Researcher: An asparagine flanked by two glycines marks a loop on our target, a ferredoxin from Mycobacteriales. The target sequence is: MKVRVNPDRCVGNGICEAVAPELFIVEDDGQARLLVDDIPAAQHELATEAVQSCPAQALDILDTERRP

The starting minibinder is: SVRRAVEELIDIDMDLGRAWKADPSSAEARAAARRFKVARDAARKEIEKSPDPNSARVRRRVRIYEIMVRNANRKIRRIENQ

Computed backbone of the complex, before any changes:
Amino acid sequence: MKVRVNPDRCVGNGICEAVAPELFIVEDDGQARLLVDDIPAAQHELATEAVQSCPAQALDILDTERRP
Amino acid sequence: SVRRAVEELIDIDMDLGRAWKADPSSAEARAAARRFKVARDAARKEIEKSPDPNSARVRRRVRIYEIMVRNANRKIRRIENQ
């Protein structure tokens, strides 16, 4: 599982960091960034919660198998 | 309630973040900063008077509040330094 930040939507409120502080951080430029390239299997549910909790809908889960 | 107050603060933070990204020197950004400060203080009061401060739900919302306020304060400082 990978997650990407849409920079046009992200406003840097930090809810993703609050939900999953080991996976997300908001930097000084007001953008969320991932702390890992691949989400560990043990944290897939927490990462999904962070994506669903983002009020800007700025986070996308990437299924590395298919996205035409 | 803490839930309602934090949810309202999230909506106001969205306005602040958008205004900040568009133009932190704008009157809109300054107005959003003032609105955020009012809502931030209202949410803090709800947290302080919560009857069940140790519940997992309240603790989660407090964590969201703290991180969001930290990030918003950074934006507000840039707005006010324009």

How does it sit?

Modeller: Every structure and outcome here is a model's prediction, plausible but untested by experiment. The binder's first and third helices cover that loop, around target Asn13, and the neighbouring helix bearing target Ile15 and Ala18. I label target residues as such; all others are the binder's.

Researcher: What does Met14Tyr + Trp20Tyr + Arg63Leu do to the starting design?

Modeller: It is expected to hurt. In the first helix, Tyr14 trades target Pro55 for Val11, and Tyr20 loses tryptophan's contact with target Asp29 and Gly30. In the third, Leu63 still touches target Ala18, but its hydrocarbon side chain cannot keep arginine's hydrogen bond to that backbone.

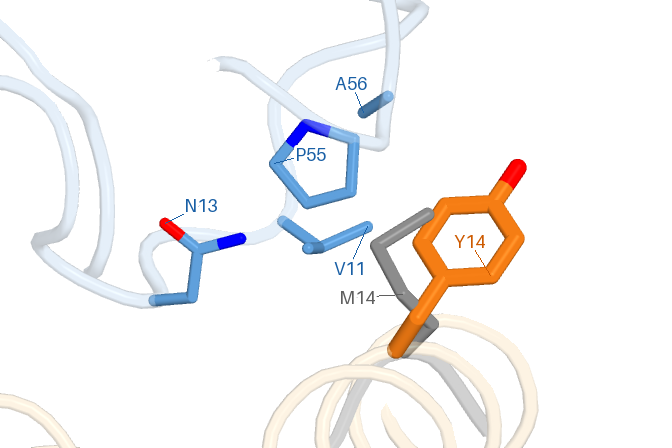
Met14Tyr beside target Val11, Pro55 and Ala56, with the old side chain gray, the new one orange and target residues blue. Only one of the repeated predictions is pictured each time, with dashes for its possible hydrogen bonds; the text goes by what most predictions agree on, which may be fewer bonds.

Researcher: And Asp13Gln + Arg60Lys + Ile64Leu?

Modeller: A predicted loss. First-helix Gln13 adds a hydrogen bond to target Asn13's backbone, and Leu64 keeps isoleucine's partners. However, Lys60 drops the salt bridge to target Glu49, and Arg63 and Asn71 lose their backbone bonds, suggesting a looser third helix.

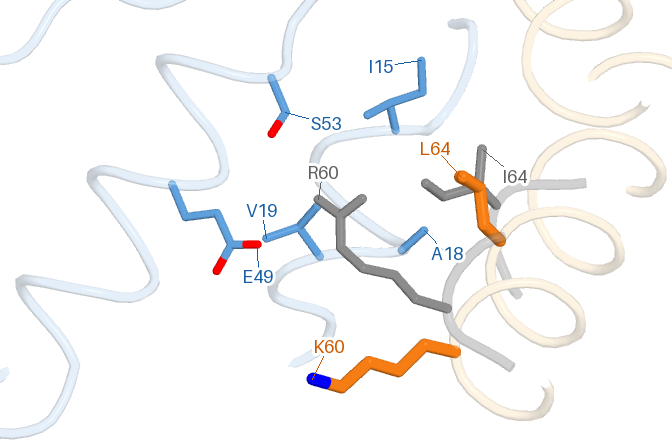
Ile64Leu and Arg60Lys near target Ile15, Ala18 and Glu49.

Researcher: What about Met14Leu + Met68Gln + Asn71Ser?

Modeller: That variant is inferior by the score. Leu14 preserves packing against target Pro55 and Ala56, while third-helix position 68 only grazes the target either way. The shorter Ser71 bonds to target Gly12's backbone instead of Asn13's and no longer reaches target Val26, which may matter.

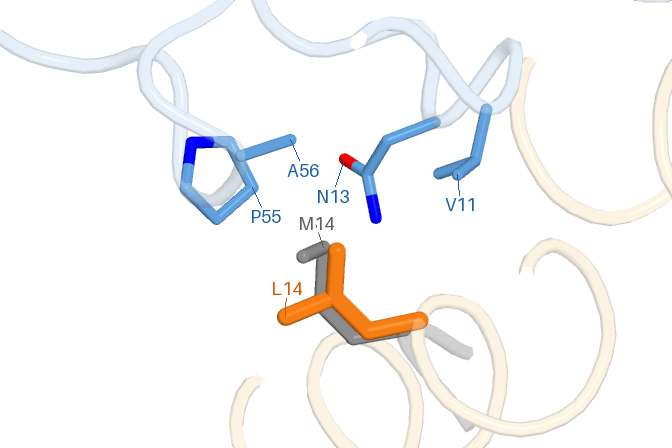
Met14Leu with target Pro55 and Ala56.

Researcher: How does Lys21Asp + Ile64Val + Arg74Gln fare?

Modeller: It is far less likely to bind, by the model, and has no reliable placement. First-helix Lys21 normally donates hydrogen bonds to the backbone of target Pro7, Asp8 and Cys10, which aspartate cannot do. Val64 offers less hydrophobic bulk, and third-helix Gln74 lacks the charge that pairs with target Asp28. Any could contribute.

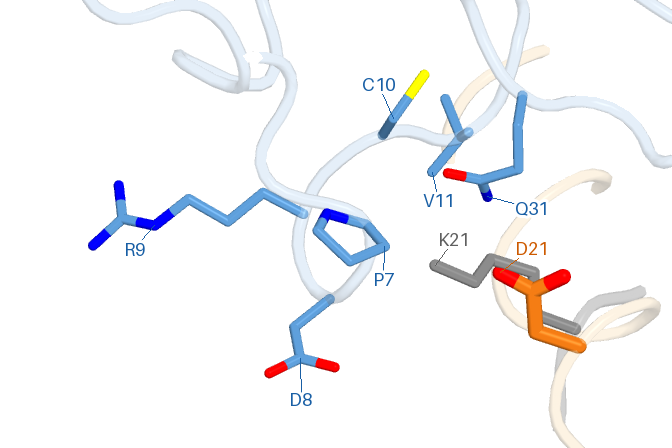
Lys21Asp near target Pro7, Asp8 and Cys10.

Researcher: What of Lys21Trp + Glu48Lys + Arg60Leu?

Modeller: This is a predicted gain, and all three mutations carry forward in the new incumbent. Trp21 replaces lysine's bonds with one to target Val11's backbone and lies against target Val11, Gly30 and Gln31. Leu60 exchanges the salt bridge for packing on target Val19, while second-helix position 48 stays out of contact. The added hydrophobic cover plausibly helps, though no mutation is isolated.

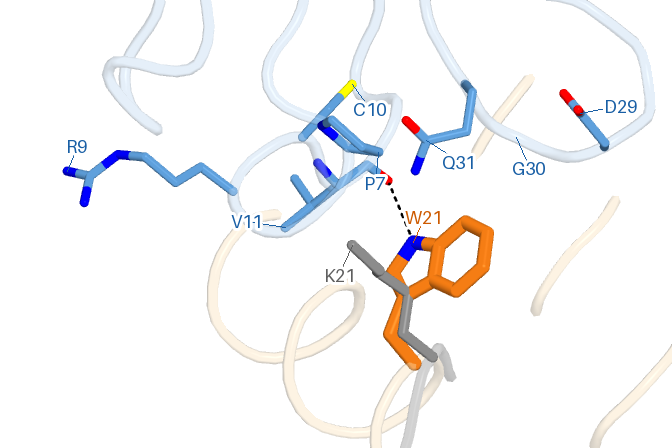
Lys21Trp among target Val11, Gly30 and Gln31.

Researcher: What happens with Ile10Met + Gly17Arg + Lys75Gln?

Modeller: It is predicted to be very harmful, leaving no trustworthy pose. The incumbent's Ile10, in the first helix, rests against target Ile15 and Pro55, and third-helix Lys75 bonds to target Val11's backbone. Gly17 sits close to that valine, so arginine there may simply not fit.

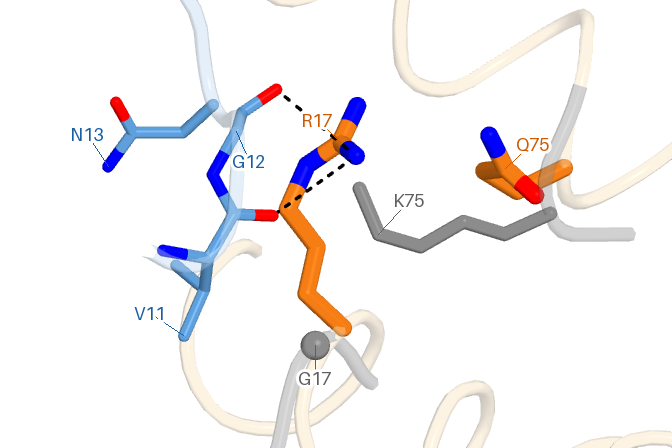
Gly17Arg and Lys75Gln beside target Val11, Gly12 and Asn13.

Researcher: And Trp20Tyr + Val58Asp + Ile64Met?

Modeller: The variant is superior by the score and becomes the incumbent, keeping all three. Positions 20 and 58 make no stable target contact before or after. Flexible Met64 reaches target Ile15 as well as Ala18, whereas the preceding design's isoleucine holds only Ala18. Lys75 and Arg78 also regain backbone bonds, to target Gly12 and Asp28 respectively, so the third helix may seat better.

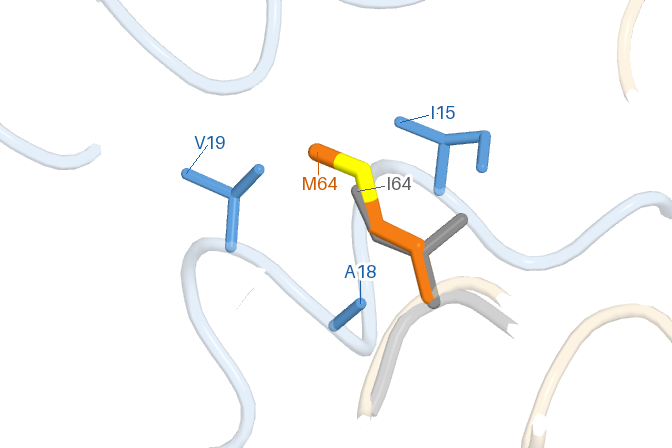
Ile64Met against target Ile15 and Ala18.

Researcher: How about Ile10Val + Arg18Trp + Leu60Met?

Modeller: A large predicted loss. Val10, a carbon shorter, keeps target Pro55 but loses Ile15. First-helix Trp18 merely brushes the target, as arginine does, and Met60 retains target Val19. The thinner packing at position 10 is the visible suspect.

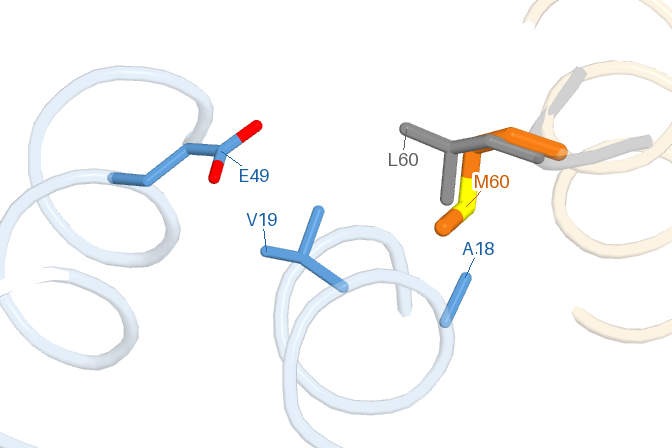
Leu60Met near target Ala18, Val19 and Glu49.

Researcher: What does Arg18Asp + Asn71Tyr + Arg74Ile give?

Modeller: It is less likely to bind, by the model. Tyr71 bonds to target Glu17 and Val26's backbone, but abandons asparagine's bonds to the backbone of target Gly12 and Asn13. Ile74 forfeits the salt bridge to target Asp28, Arg78 lets go too, and Asp18 remains peripheral. The new contacts apparently fail to compensate.

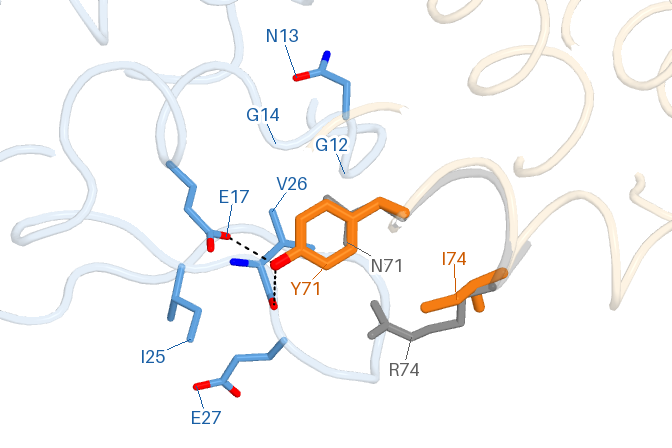
Asn71Tyr and Arg74Ile near target Asn13, Glu17 and Val26.

Researcher: And Leu60Lys + Met64Ile + Lys75Ile?

Modeller: That is expected to hurt badly. Lys60 swaps target Val19 for a salt bridge to target Glu49, and Ile64 keeps methionine's partners. Ile75 has no amine to bond with the backbone of target Val11 and Gly12, and Trp21's bond also disappears. The loop seems to lose much of its anchoring.

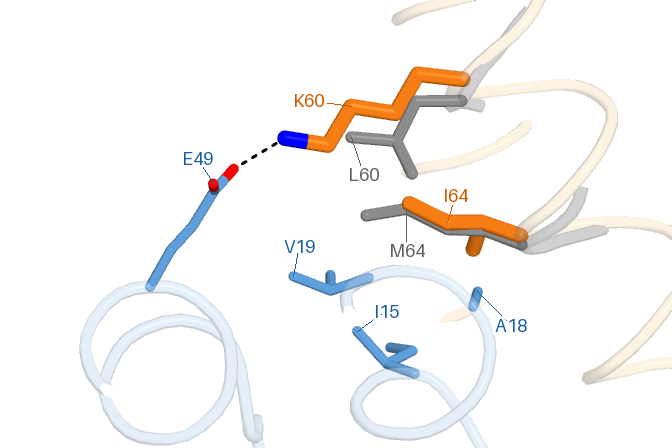
Met64Ile and Leu60Lys with target Ile15, Val19 and Glu49.

Researcher: What about Ile67Ala + Arg78Lys?

Modeller: The pair is predicted to be harmful. In the third helix, Ile67 spans target Gly14, Glu17 and Ala18, while little alanine touches only the glycine. Lys78 misses arginine's bond to target Asp28's backbone. Both replacements probably lack reach.

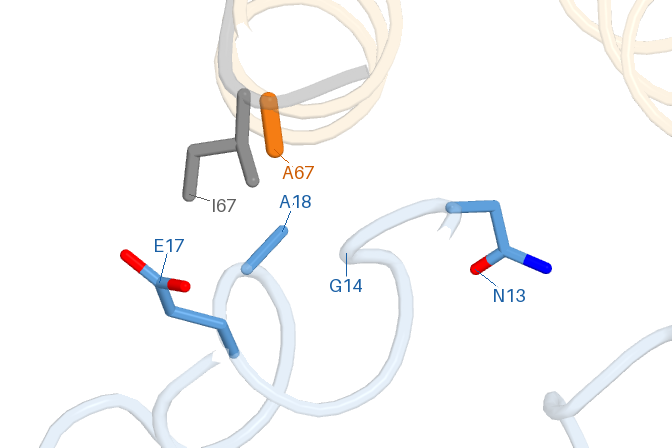
Ile67Ala facing target Gly14, Glu17 and Ala18.

Researcher: How does Arg18Glu + Arg63Gln + Met68Leu compare?

Modeller: It is inferior by the score, and the contacts hardly explain why. Glu18 stays marginal, Gln63 preserves the bond to target Ala18's backbone, and Leu68 gains target Asn13 and Ile15, although Met14 loses target Val11. Removing positive charge may be unfavourable against this acidic target.

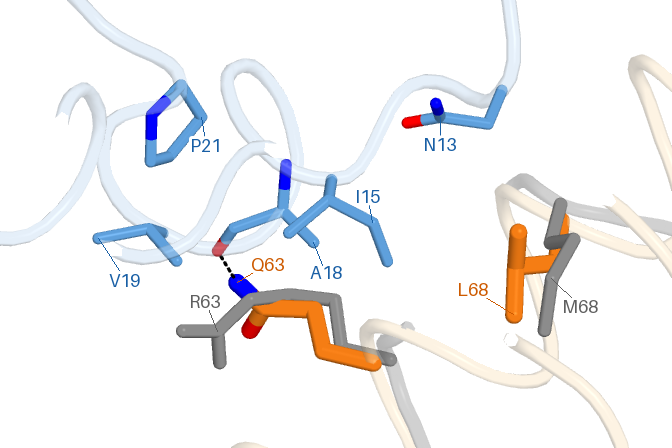
Arg63Gln and Met68Leu near target Asn13, Ile15 and Ala18.

Researcher: What of Asp13Thr + Trp21Tyr + Arg63Trp?

Modeller: A steep predicted loss. Thr13 only skims the target, and Trp63 keeps arginine's contacts. Tyr21, however, loses tryptophan's bond to target Val11 and its packing there and on target Gly30, suggesting that an aromatic ring alone is insufficient. Leu60 also leaves target Val19.

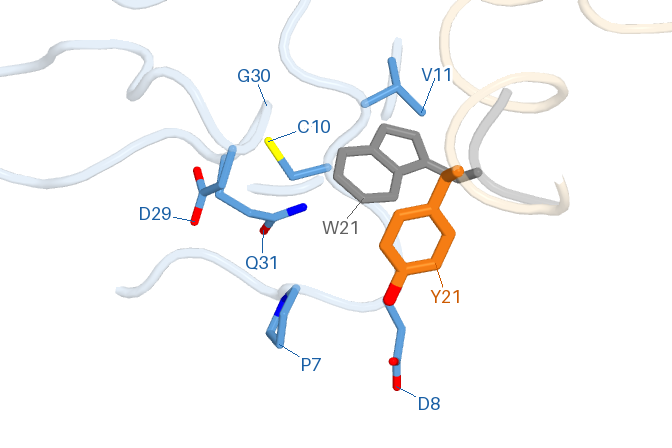
Trp21Tyr near target Asp8, Val11 and Gly30.

Researcher: And Ile67Leu + Arg70Ile + Arg74Phe?

Modeller: The model finds it much less likely to bind and cannot place it confidently. The incumbent's third-helix Arg70 and Arg74 pair with target Glu17 and Asp28, respectively. Hydrophobic replacements cannot satisfy those carboxylates, a likely cost, while Leu67 reshapes the packing nearby.

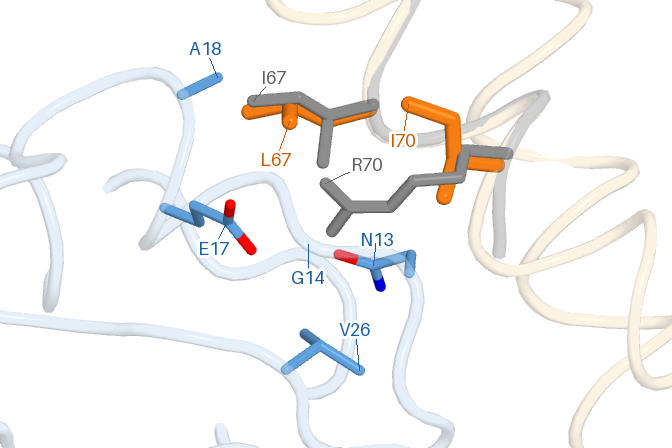
Ile67Leu and Arg70Ile near target Gly14, Glu17 and Ala18, with the variant laid onto the incumbent's pose.

Researcher: What does Leu60Tyr + Ile67Val do?

Modeller: It is expected to hurt considerably. Tyr60 keeps target Val19 and adds a hydrogen bond to target Glu49, and the smaller Val67 retains isoleucine's partners. Asn71 loses its bond to target Gly12, but that scarcely accounts for so large a drop.

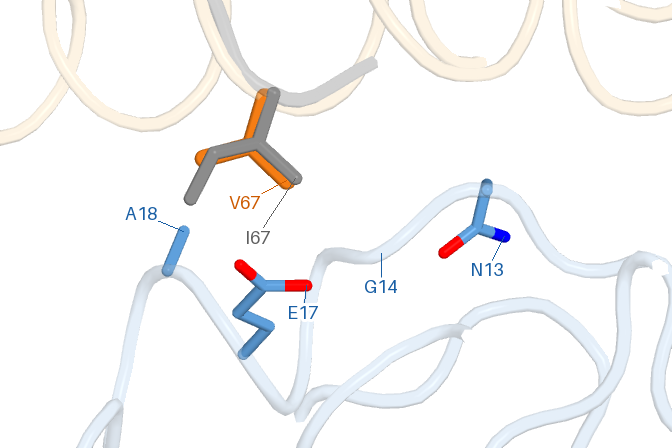
Ile67Val beside target Gly14, Glu17 and Ala18.

Researcher: How about Met14Phe + Arg18Met + Trp21Glu?

Modeller: This is predicted to be severely harmful, with no dependable pose. Glutamate offers neither tryptophan's broad face nor its hydrogen-bond donor for target Val11. Rigid phenylalanine may also fit poorly where Met14 lies among target Val11, Pro55 and Ala56. Met18 replaces a fringe residue.

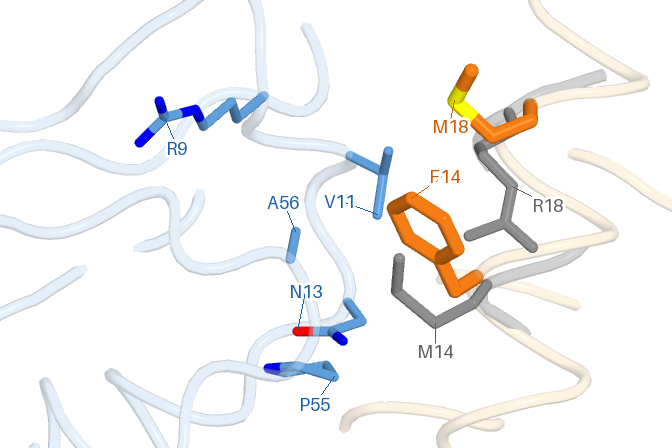
Met14Phe and Arg18Met near target Val11, Pro55 and Ala56.

Researcher: And Arg35Lys + Pro51Ala?

Modeller: The pair is predicted to be helpful, and both join the incumbent. Position 35 lies in the second helix and position 51 in a loop, neither holding the target before or after. Contacts do not explain the gain; an effect on the binder's own fold is possible.

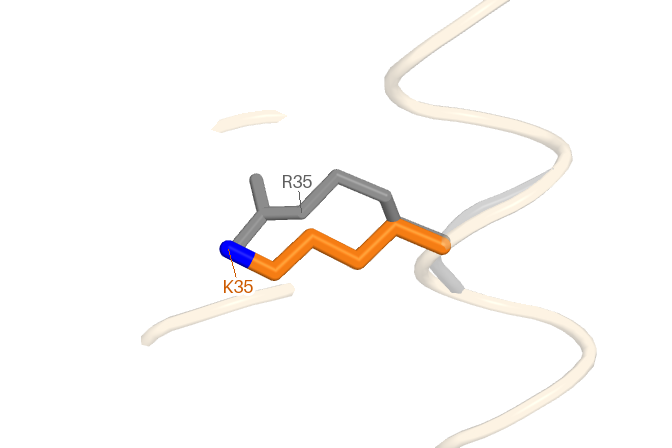
Arg35Lys, with no target residue close enough to draw.

Researcher: What happens with Met64Ile + Asn71Trp?

Modeller: It is far inferior by the score. Ile64 still meets target Ile15 and Ala18. Bulky Trp71 bonds to target Glu17 and lies against target Val26 and Glu27, but surrenders the backbone bonds to target Gly12 and Asn13. As with tyrosine, a large ring seems a poor substitute for the compact amide.

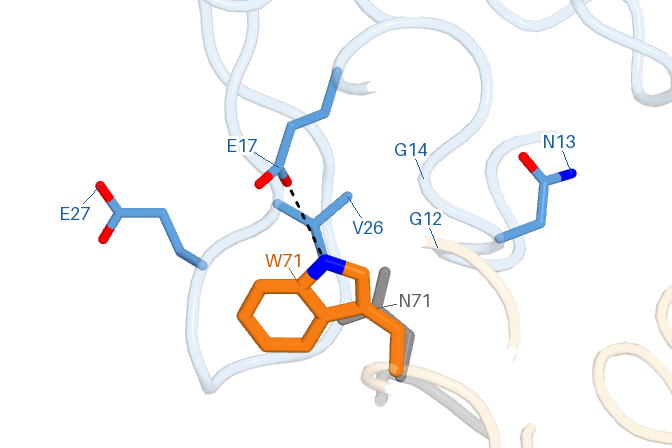
Asn71Trp near target Asn13, Glu17, Val26 and Glu27.

Researcher: What about Ile10Leu + Arg63Glu + Asn71Asp?

Modeller: A major predicted loss, without a credible placement. Leu10 changes the shape presented to target Ile15 and Pro55. Glu63 and Asp71 replace side chains that donate hydrogen bonds to the target's backbone with carboxylates that cannot, and add negative charge. Their separate shares are unknown.

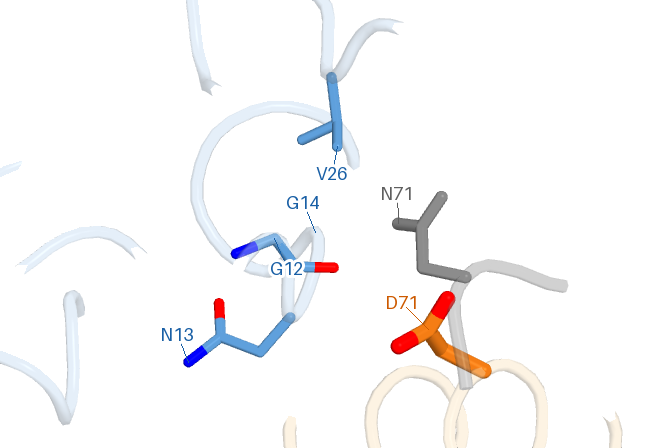
Asn71Asp beside target Gly12, Asn13 and Val26.

Researcher: Which design comes out best overall?

Modeller: The one carrying Trp20Tyr + Lys21Trp + Arg35Lys + Glu48Lys + Pro51Ala + Val58Asp + Arg60Leu + Ile64Met. By the model, it is far more likely to bind than the start, and its interface is confidently predicted. Its sequence is: SVRRAVEELIDIDMDLGRAYWADPSSAEARAAARKFKVARDAARKEIKKSADPNSARDRLRVRMYEIMVRNANRKIRRIENQ

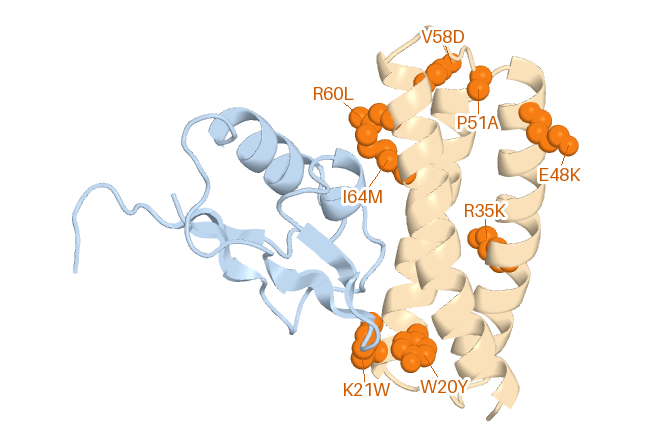
The final complex, with the target pale blue, the binder pale orange and side chains that differ from the start as orange spheres.

Researcher: So what does this target want from a binder?

Modeller: The predictions favor well-fitted hydrophobic side chains alongside hydrogen-bond donors, though mutations come in groups, so individual preferences are inferences. In the first helix, Ile10 and Met14 cover the patch around target Pro55, and Trp21 both covers and bonds to target Val11. In the third, Leu60, Met64 and Ile67 follow the target helix from Val19 back to Gly14.

Asn71 and Lys75 supply donors for the target loop from Val11 to Asn13, while Arg63 and Arg78 bond to the backbone at target Ala18 and Asp28. Arg70 and Arg74 provide positive charge for target Glu17 and Asp28.

The predictions argue against shrinking positions 10 or 67, crowding position 17, putting rings at 71, placing acids at 21, 63 or 71, and stripping the charge from 70, 74 or 75.